Substitutions in an antibody against ribosomal protein bL21

A tyrosine, flanked by glutamine and leucine on a beta strand, marks this largely hydrophobic site on large ribosomal subunit protein bL21 from Neorickettsia. The binder is an antibody Fv. All structures and binding effects here come from prediction, with nothing measured at the bench.

Target: MLAVVEQGSKQYLVRKGQVISVEKISAEPGKEVEISCVKCVLDEEARPHFGVGTVKAKVLAQERGEKLVIFKKRRRKNSRRRNGHRQYVTILRVTDVTL

Starting design: VH: EVQLVESGGGLVQPGGSLRLSCAASGYTTKVYALNWVRQAPGKGLEWVGDILNVIGITNYNQNFKDRFTISRDKSKNTAYLQMNSLRAEDTAVYYCARTLYSFDRIITFDYWGQGTLVTVSS VL: DIQMTQSPSSLSASVGDRVTITCRASESILIVFSNNVNWFQQKPGKAPKLLIYSDSKLQSGVPSRFSGSGSGTDFTLTISSLQPEDFATYYCHQEFNGLSAFGQGTKVEIK

Predicted starting complex, target first:
């Protein structure tokens, strides 16, 4: 089975064994979690099932994600300086996709 | 057998718009995405974005998200690339390429079309 | 923001040579756990052709002299005995979280 996950404004297909990154989940590496952002599950005949299905994943790491440019709202200093910060993400391996 | 045929390329002025089409034929029962990949003259490959055939979800290279829109007509197995606010640097051959999704594998860009040339010139 | 860096940018080789092309993903930890690197061949005036998918899997119809390997951020395409039809440009590619990126390409030329 395949699942469509939605994170922020992005949607993509995942399968068992696939590695993905998500917004930080408070869980230690090695712990299994259920992904809450499942839009649909595609069955073995490629038929979409919306609002049902379960995706489980193992936490691989807690990391910093892509670099972000953050604009601080102090006019005099923010107009001359920019700080780059990375958001925290959780790296997961999909362990099960069930309908 | 799978065939991908791009169309809609041509000459357009800067600031103009153009819509490309990618018609897929051969079979339609599998889960696949149609991808747009471009190549400027003498340059490398650049992924533009994709659309999933089953449910029409899209993903974009962030460099194009504000000017380019991908859509599809499921009944014709055709994907479209709507390009707006075109610039000279958008001059390229635009390819359509398929990604096949199955339960045990993903085969990325397993079939390609021949490409359609877009020239943005003042 | 996945970036793929190929090395070398070009090389000259003779028929029968062993050719190795490397591709390095950016140092993001997101990429280290992913095994989704693909390799493409492109000849002048033609569309690219898939050679290797999922790091090391040979596409149907591709000769066995092509092989892919690697892990973490470092990936390699090897041509074990270069043939006349193998003079082309080669691209690595990675997909992660629904986004794709190509390397800059490696041109393999006749010596």
């Amino acid at each position: 089975m395949l699942a469509v996950v939605e994170q922020g404004s992005k949607q993509y297909l995942v399968r068992k064994g696939q590695v993905i990154s998500v917004e930080k989940i408070s869980a230690e590496p090695g712990k299994e979690v259920e992904i809450s952002c499942v839009k649909c599950v595609l069955d073995e005949e490629a038929r979409p099932h919306f609002g049902v299905g379960t995706v489980k994943a193992k936490v691989l790491a807690q990391e910093r994600g892509e670099k972000l440019v953050i604009f601080k709202k102090r006019r005099r200093k923010n107009s001359r300086r920019r700080n780059g910060h990375r958001q925290y993400v959780t790296i997961l391996r999909v362990t099960d996709v069930t309908l | 057998e799978v065939q991908l045929v791009e169309s809609g390329g041509g000459l357009v002025q800067p600031g103009g718009s153009l819509r490309l089409s990618c018609a897929a034929s051969g079979y339609t029962t599998k889960v696949y995405a149609l991808n747009w990949v471009r190549q400027a003259p003498g340059k490398g490959l650049e992924w533009v974005g994709d659309i999933l055939n089953v449910i029409g979800i899209t993903n974009y290279n962030q460099n194009f998200k504000d000017r380019f829109t991908i859509s599809r007509d499921k009944s014709k197995n055709t994907a479209y690339l709507q390009m707006n606010s075109l610039r000279a640097e958008d001059t390229a051959v635009y390819y359509c390429a398929r990604t096949l999704y199955s339960f045990d594998r993903i085969i990325t860009f397993d079939y390609w079309g021949q490409g359609t040339l877009v020239t943005v010139s003042s | 923001d996945i970036q793929m860096t190929q090395s070398p940018s070009s090389l000259s080789a003779s028929v029968g040579d062993r050719v190795t092309i490397t591709c390095r993903a950016s140092e993001s930890i997101l990429i280290v756990f992913s095994n989704n690197v693909n390799w493409f061949q492109q000849k002048p005036g033609k569309a690219p052709k898939l050679l290797i998918y999922s790091d090391s899997k040979l596409q149907s119809g591709v000769p066995s002299r092509f092989s892919g390997s690697g892990s973490g951020t470092d990936f390699t395409l090897t041509i074990s005995s270069l043939q006349p039809e193998d003079f082309a440009t080669y691209y690595c590619h990675q997909e992660f979280n629904g986004l794709s990126a190509f390397g800059q390409g490696t041109k393999v030329e006749i010596k």

H: and L: mark the antibody's heavy and light chains, each numbered sequentially; unprefixed residues are the target's. Each trial modifies the baseline, the best design so far.

Carrying isoleucine in place of L:Leu30 and tyrosine in place of L:Phe33, both in CDR-L1, the binder is predicted to bind better than the starting design. L:30 lets go of Ser21 and Ile91. The tyrosine loses Val19 but keeps Leu60, Ala61 and Ile91 and hydrogen-bonds to Glu63, plausibly suiting a greasy patch with an acidic rim. Both substitutions enter the baseline.

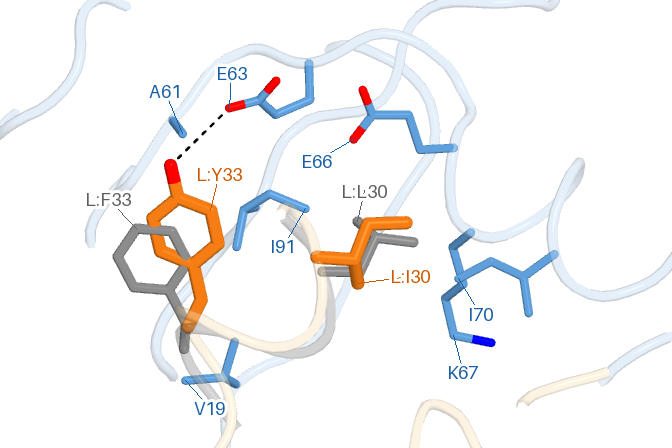
L:Ile30 and L:Tyr33 near Val19, Ala61, Glu63 and Ile91, with old side chains gray, new ones orange and target residues blue. These views use one predicted model apiece and draw its polar contacts as dashes; the discussion ignores those that don't recur across predictions.

The variant with tyrosine in place of H:Val31 (CDR-H1) and phenylalanine in place of H:Ile55 (CDR-H2) models as a far weaker binder. The valine lies against Leu2, Leu42 and Ala46, the isoleucine against Val4 and Pro48. The variant finds no reliable placement, perhaps because one or both rings are too bulky.

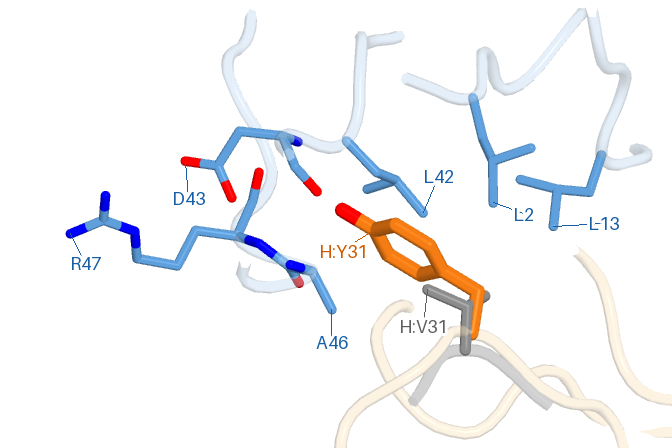
Tyrosine in place of H:Val31, overlaid on the earlier pose, near Leu2, Leu42 and Ala46.

Aspartate in place of H:Tyr101 (CDR-H3), with valine in place of L:Ile30, leaves predicted stability about unchanged. The aspartate keeps the Leu13 contact and adds a salt bridge to Arg15, while neighbouring residues reach Met1, Leu2 and Arg15. L:30 remains disengaged. Desolvating the charges may offset these gains, and the baseline stands.

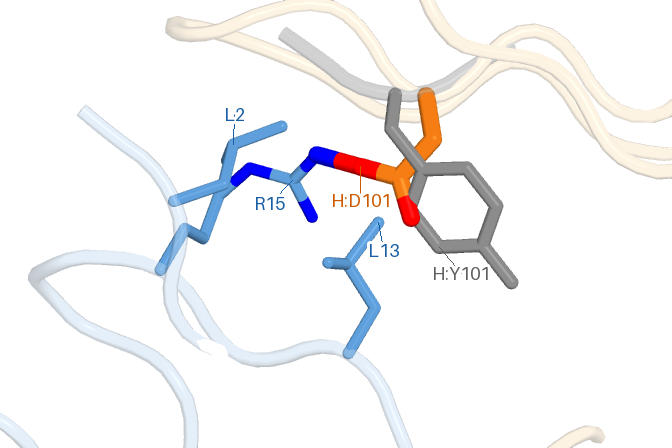
Aspartate in place of H:Tyr101, with Leu2, Leu13 and Arg15.

Carrying serine in place of H:Asn59 (CDR-H2) and valine in place of L:Leu99 (CDR-L3), the binder is predicted to bind worse. The shorter side chains lose a hydrogen bond to the Gln11 backbone and a faint Lys10 contact, respectively. The pose shifts and light-chain bonds to Glu63 and Tyr12 break, so the cost may be spread out.

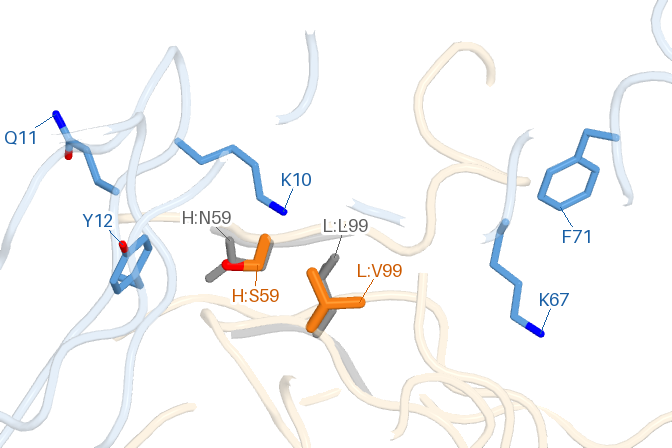
H:Ser59 and L:Val99 near Lys10, Gln11 and Tyr12.

The variant with tryptophan in place of H:Asp104 (CDR-H3) and tyrosine in place of L:Phe96 (CDR-L3) is seemingly far weaker when modelled. The aspartate only grazes Arg15, whereas the phenylalanine covers Val19, Ile20 and Ser21. No dependable pose emerges; either a bulky indole or a buried hydroxyl could be responsible.

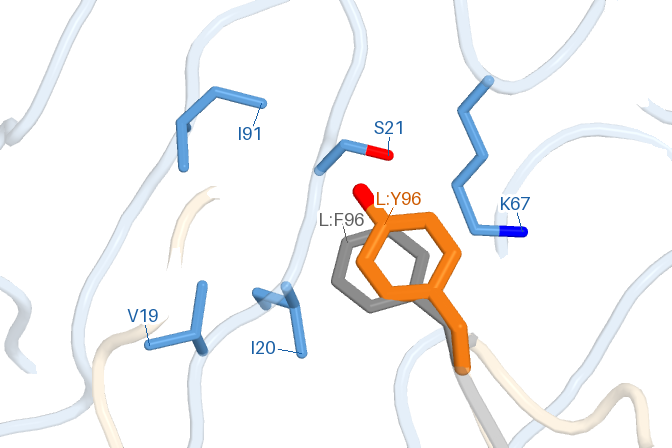
Tyrosine in place of L:Phe96, overlaid on the earlier pose, near Val19, Ile20 and Ser21.

Leucine in place of H:Ile55, with asparagine in place of L:Tyr33, is predicted to destabilize the complex greatly. The model cannot settle on a pose. Asparagine is probably too small and polar to replace the ring over Leu60, Ala61 and Ile91, though altered branching beside Val4 and Pro48 may also matter.

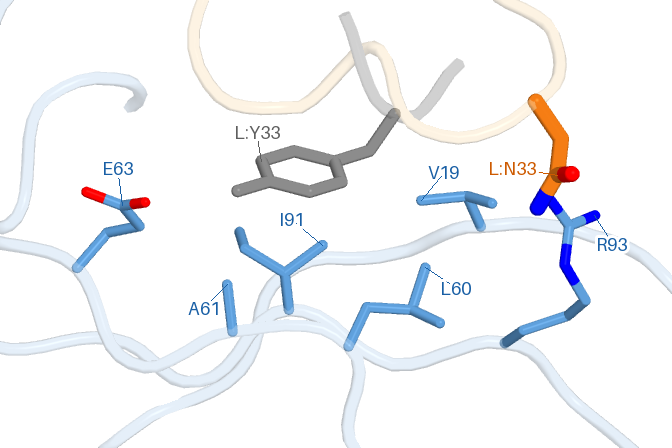
Asparagine in place of L:Tyr33, overlaid on the earlier pose, near Leu60, Ala61, Glu63 and Ile91.

Carrying proline in place of H:Ile106 (CDR-H3) and leucine in place of L:Phe96, the binder is expected to bind like the baseline. Light touches on Arg15 and Gln18 disappear, as does the ring's packing on Val19 through Ser21. A new backbone hydrogen bond from H:Asp104 to Arg15 may compensate. Neither substitution is kept.

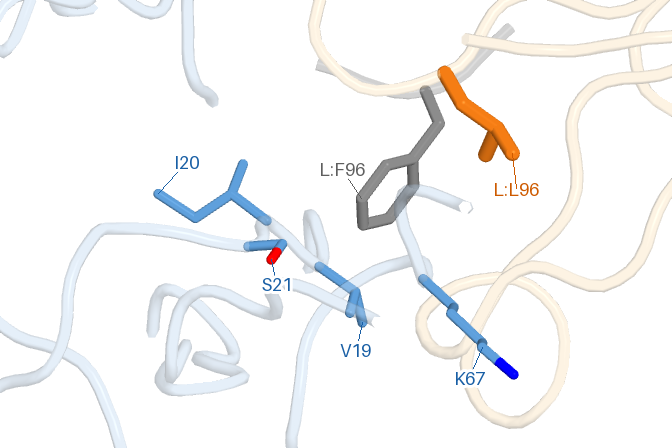
Leucine in place of L:Phe96, with Val19, Ile20 and Ser21.

The variant with phenylalanine in place of H:Ile57 (CDR-H2) and asparagine in place of L:Gly98 (CDR-L3) models as a far stronger binder. Where isoleucine meets only Gln11, the ring spans Val4, Gln11, Tyr12 and Leu13. Glycine merely brushes Tyr12, but asparagine rests on Leu13 and hydrogen-bonds to its backbone. H:Ile55 also gains Cys40 and Phe50, and H:Tyr101 gains Leu2. The pair appears to grip one strand from both chains, satisfying hydrophobic side chains and polar backbone together. Both join the baseline.

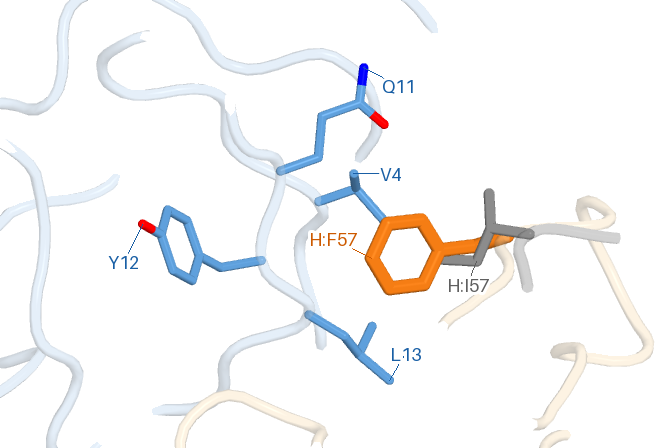
Phenylalanine in place of H:Ile57, with Val4, Gln11, Tyr12 and Leu13.

Tryptophan in place of L:Ser34 (CDR-L1), with leucine in place of L:Asn97 (CDR-L3), sharply lowers predicted stability. The serine sits against Val19; the asparagine lies on Tyr12 and Ser21 and bonds to the Ser21 backbone. The variant has no trustworthy pose. Leucine's side chain cannot hydrogen-bond, and tryptophan may crowd Val19.

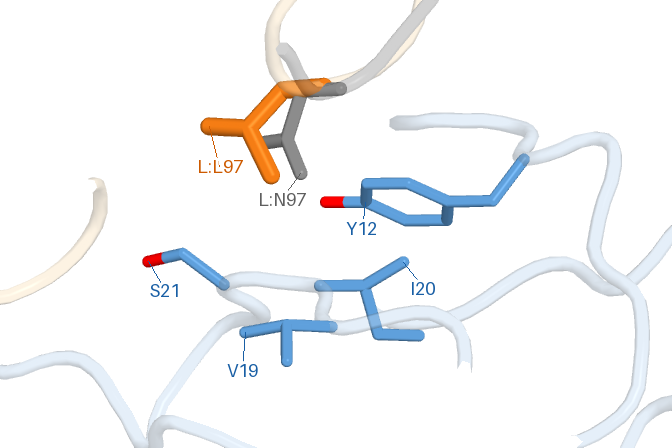
Leucine in place of L:Asn97, with Tyr12, Ile20 and Ser21.

Carrying glycine in place of H:Phe57 and phenylalanine in place of H:Ile106, the binder is predicted to bind far worse. Glycine retains only a trace of contact with Gln11, and L:Asn98 stops packing on Leu13. H:106 expands from Arg15 onto Leu2, Leu13, Val14 and Gln18, yet this apparently cannot replace the ring at H:57.

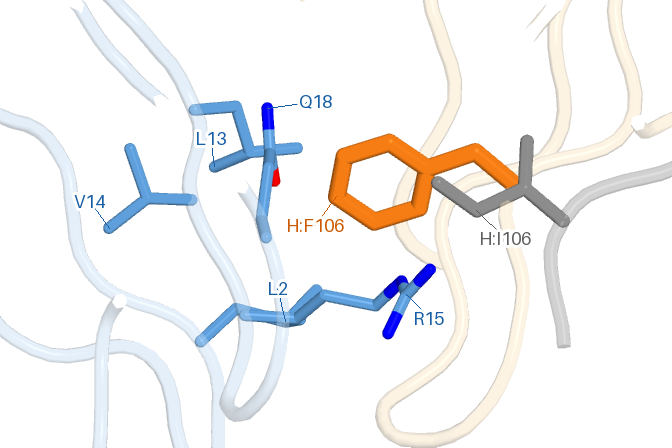
Phenylalanine in place of H:Ile106, with Leu2, Leu13, Val14, Arg15 and Gln18.

The variant with serine in place of H:Val31 and isoleucine in place of H:Phe103 (CDR-H3) is seemingly no different when modelled. Serine loosens the packing on Leu2, Leu42 and Ala46. Isoleucine firms up a marginal Glu44 contact and bonds through its backbone to Arg15. The effects may cancel, and the baseline stays.

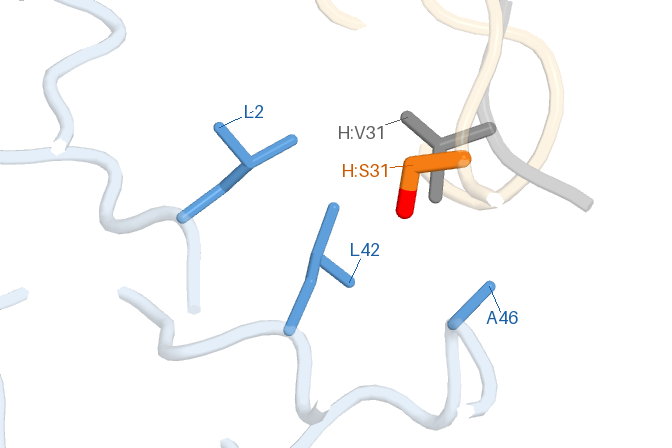
Serine in place of H:Val31, with Leu2, Leu42 and Ala46.

Aspartate in place of H:Arg105 (CDR-H3), with tyrosine in place of L:Asn97, is predicted to destabilize the complex severely. H:105 goes from no stable contact to skimming Arg15. Tyrosine keeps Tyr12 and Ser21 and adds Ile20 but loses the Ser21 backbone bond, while CDR-H2 loses Cys40, Phe50 and Tyr12. Extra packing here seems a poor trade for that bond.

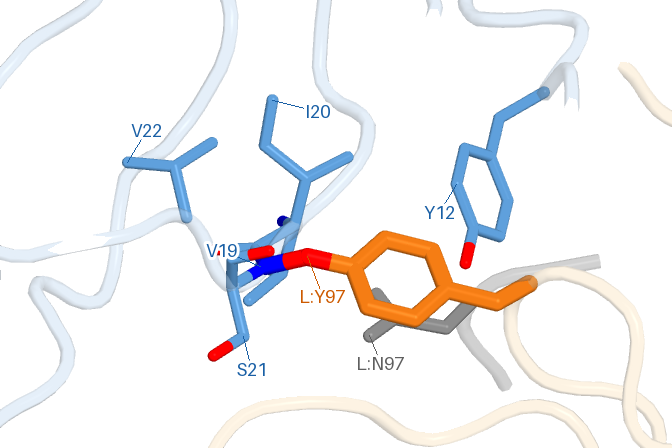
Tyrosine in place of L:Asn97, with Tyr12, Ile20 and Ser21.

Carrying isoleucine in place of H:Phe57 and isoleucine in place of L:Asn98, the binder is expected to bind far worse. H:57 keeps Val4 and Gln11 but surrenders Tyr12 and Leu13. L:98 exchanges its Leu13 packing and backbone bond for contact with Lys10 and Tyr12. Hydrophobicity alone seems insufficient, although the two losses cannot be separated.

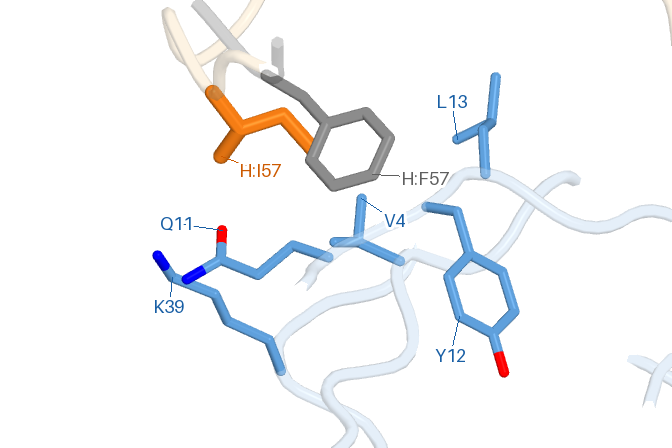
Isoleucine in place of H:Phe57, with Val4, Gln11, Tyr12 and Leu13.

The variant with glutamate in place of H:Ser102 and proline in place of H:Ile106, both in CDR-H3, models as a stronger binder. H:102 has no lasting target contact either way, and proline rests on Arg15 as isoleucine does. The contacts do not explain the gain; loop stiffening or longer-range attraction to Arg15 might. Both are carried forward.

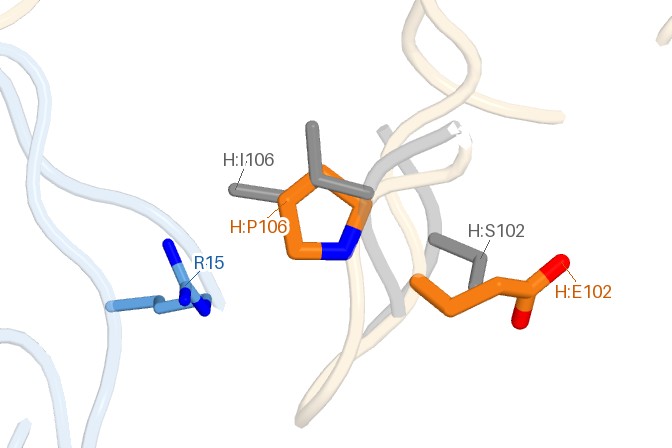
H:Glu102 and H:Pro106, with Arg15.

Glycine in place of H:Asp104, with valine in place of L:Ile30, leaves the modelled complex about as stable. Glycine swaps a slight Arg15 contact for a backbone bond to Glu44, and valine preserves the Ile91 contact that isoleucine now makes. L:Tyr33 gains Val19 and loses its Glu63 bond, which therefore looks dispensable. The baseline holds.

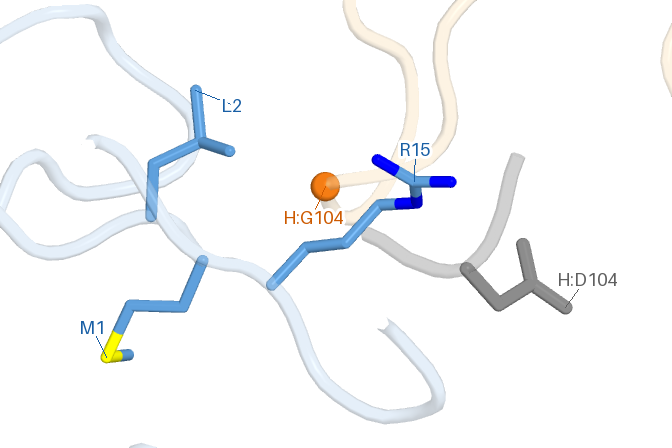
Glycine in place of H:Asp104, with the old binder overlaid on the new pose, near Met1, Leu2 and Arg15.

Carrying isoleucine in place of H:Val31 and glycine in place of H:Phe103, the binder is predicted to match the baseline, which is retained. Isoleucine covers the same Leu2, Leu42 and Ala46. Glycine drops only glancing contacts with Met1 and Glu44, suggesting that the ring contributes little.

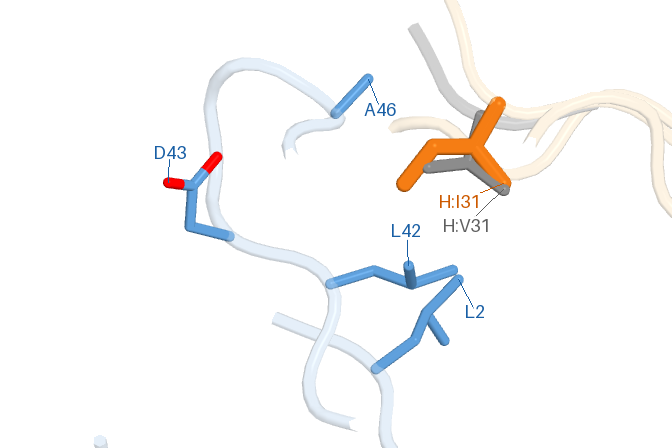
Isoleucine in place of H:Val31, with Leu2, Leu42 and Ala46.

The variant with isoleucine in place of H:Val31 and threonine in place of L:Ser34 also models as an equivalent binder. H:31 keeps its partners and L:34 stays on Val19. Each position apparently accommodates an extra carbon without profit, so neither substitution is adopted.

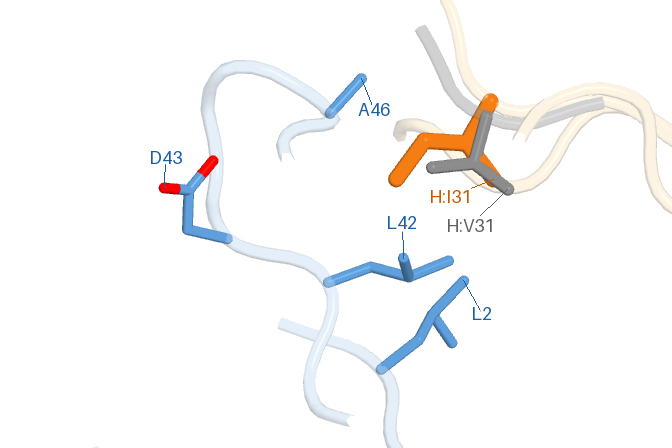
Isoleucine in place of H:Val31, beside Leu2, Leu42, Asp43 and Ala46.

Isoleucine in place of H:Val54 (CDR-H2), with histidine in place of L:Glu27 (CDR-L1), leaves predicted stability essentially unchanged. Packing on Ala46 and Pro48 persists. Histidine removes a like-charge approach to Glu66 and scarcely touches it, while the L:Tyr33 bond to Glu63 lapses. Any relief of repulsion seems small or offset, and the baseline remains.

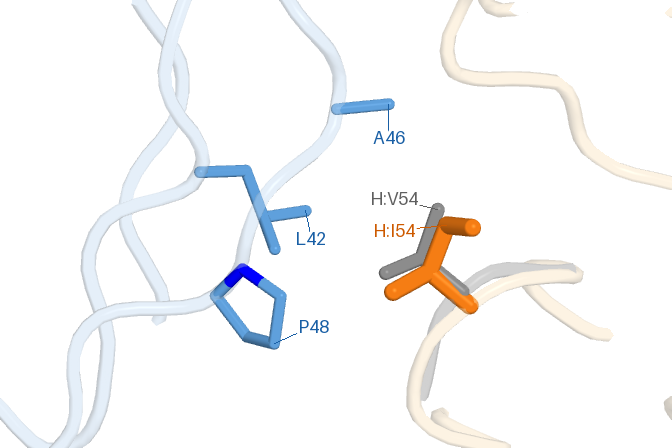
Isoleucine in place of H:Val54, with Leu42, Ala46 and Pro48.

The best design overall carries H:Phe57, H:Glu102, H:Pro106, L:Ile30, L:Tyr33 and L:Asn98. It is predicted to bind far better than the starting design, with a confidently modelled interface.

Final design: VH: EVQLVESGGGLVQPGGSLRLSCAASGYTTKVYALNWVRQAPGKGLEWVGDILNVIGFTNYNQNFKDRFTISRDKSKNTAYLQMNSLRAEDTAVYYCARTLYEFDRPITFDYWGQGTLVTVSS VL: DIQMTQSPSSLSASVGDRVTITCRASESIIIVYSNNVNWFQQKPGKAPKLLIYSDSKLQSGVPSRFSGSGSGTDFTLTISSLQPEDFATYYCHQEFNNLSAFGQGTKVEIK

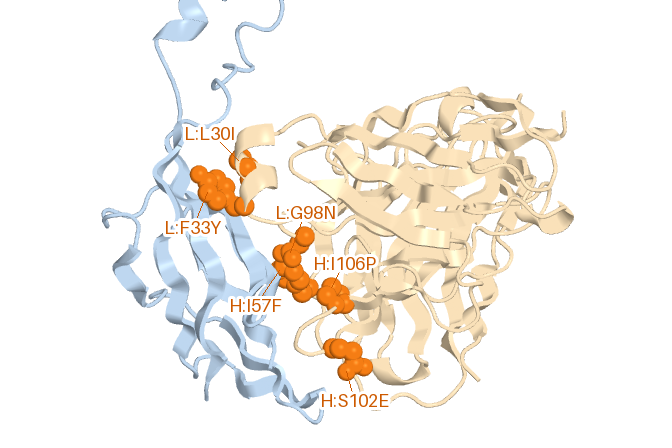
The final complex, target pale blue and binder pale orange, with side chains that differ from the start as orange spheres.

The predictions favor a grip centred on the strand from Gln11 to Leu13: an aromatic ring at H:57, and asparagines at L:98 and L:97 bonding to the Leu13 and Ser21 backbones. Around this, they favor aliphatic residues at H:31, H:54 and H:55 facing Leu2, Leu42, Ala46, Pro48 and Phe50, a ring at L:33 over Leu60, Ala61 and Ile91, and a small residue at L:34 against Val19. Glutamate at H:102 together with proline at H:106 is also favored, for unclear reasons.

They disfavor designs that strip the rings from H:57 or L:33, replace the backbone-bonding asparagines with hydrophobes, or put large aromatics at H:31, H:55 or L:34. Since every substitution comes paired, these assignments remain inferences. Added contacts around Arg15 do not by themselves promise better predicted binding.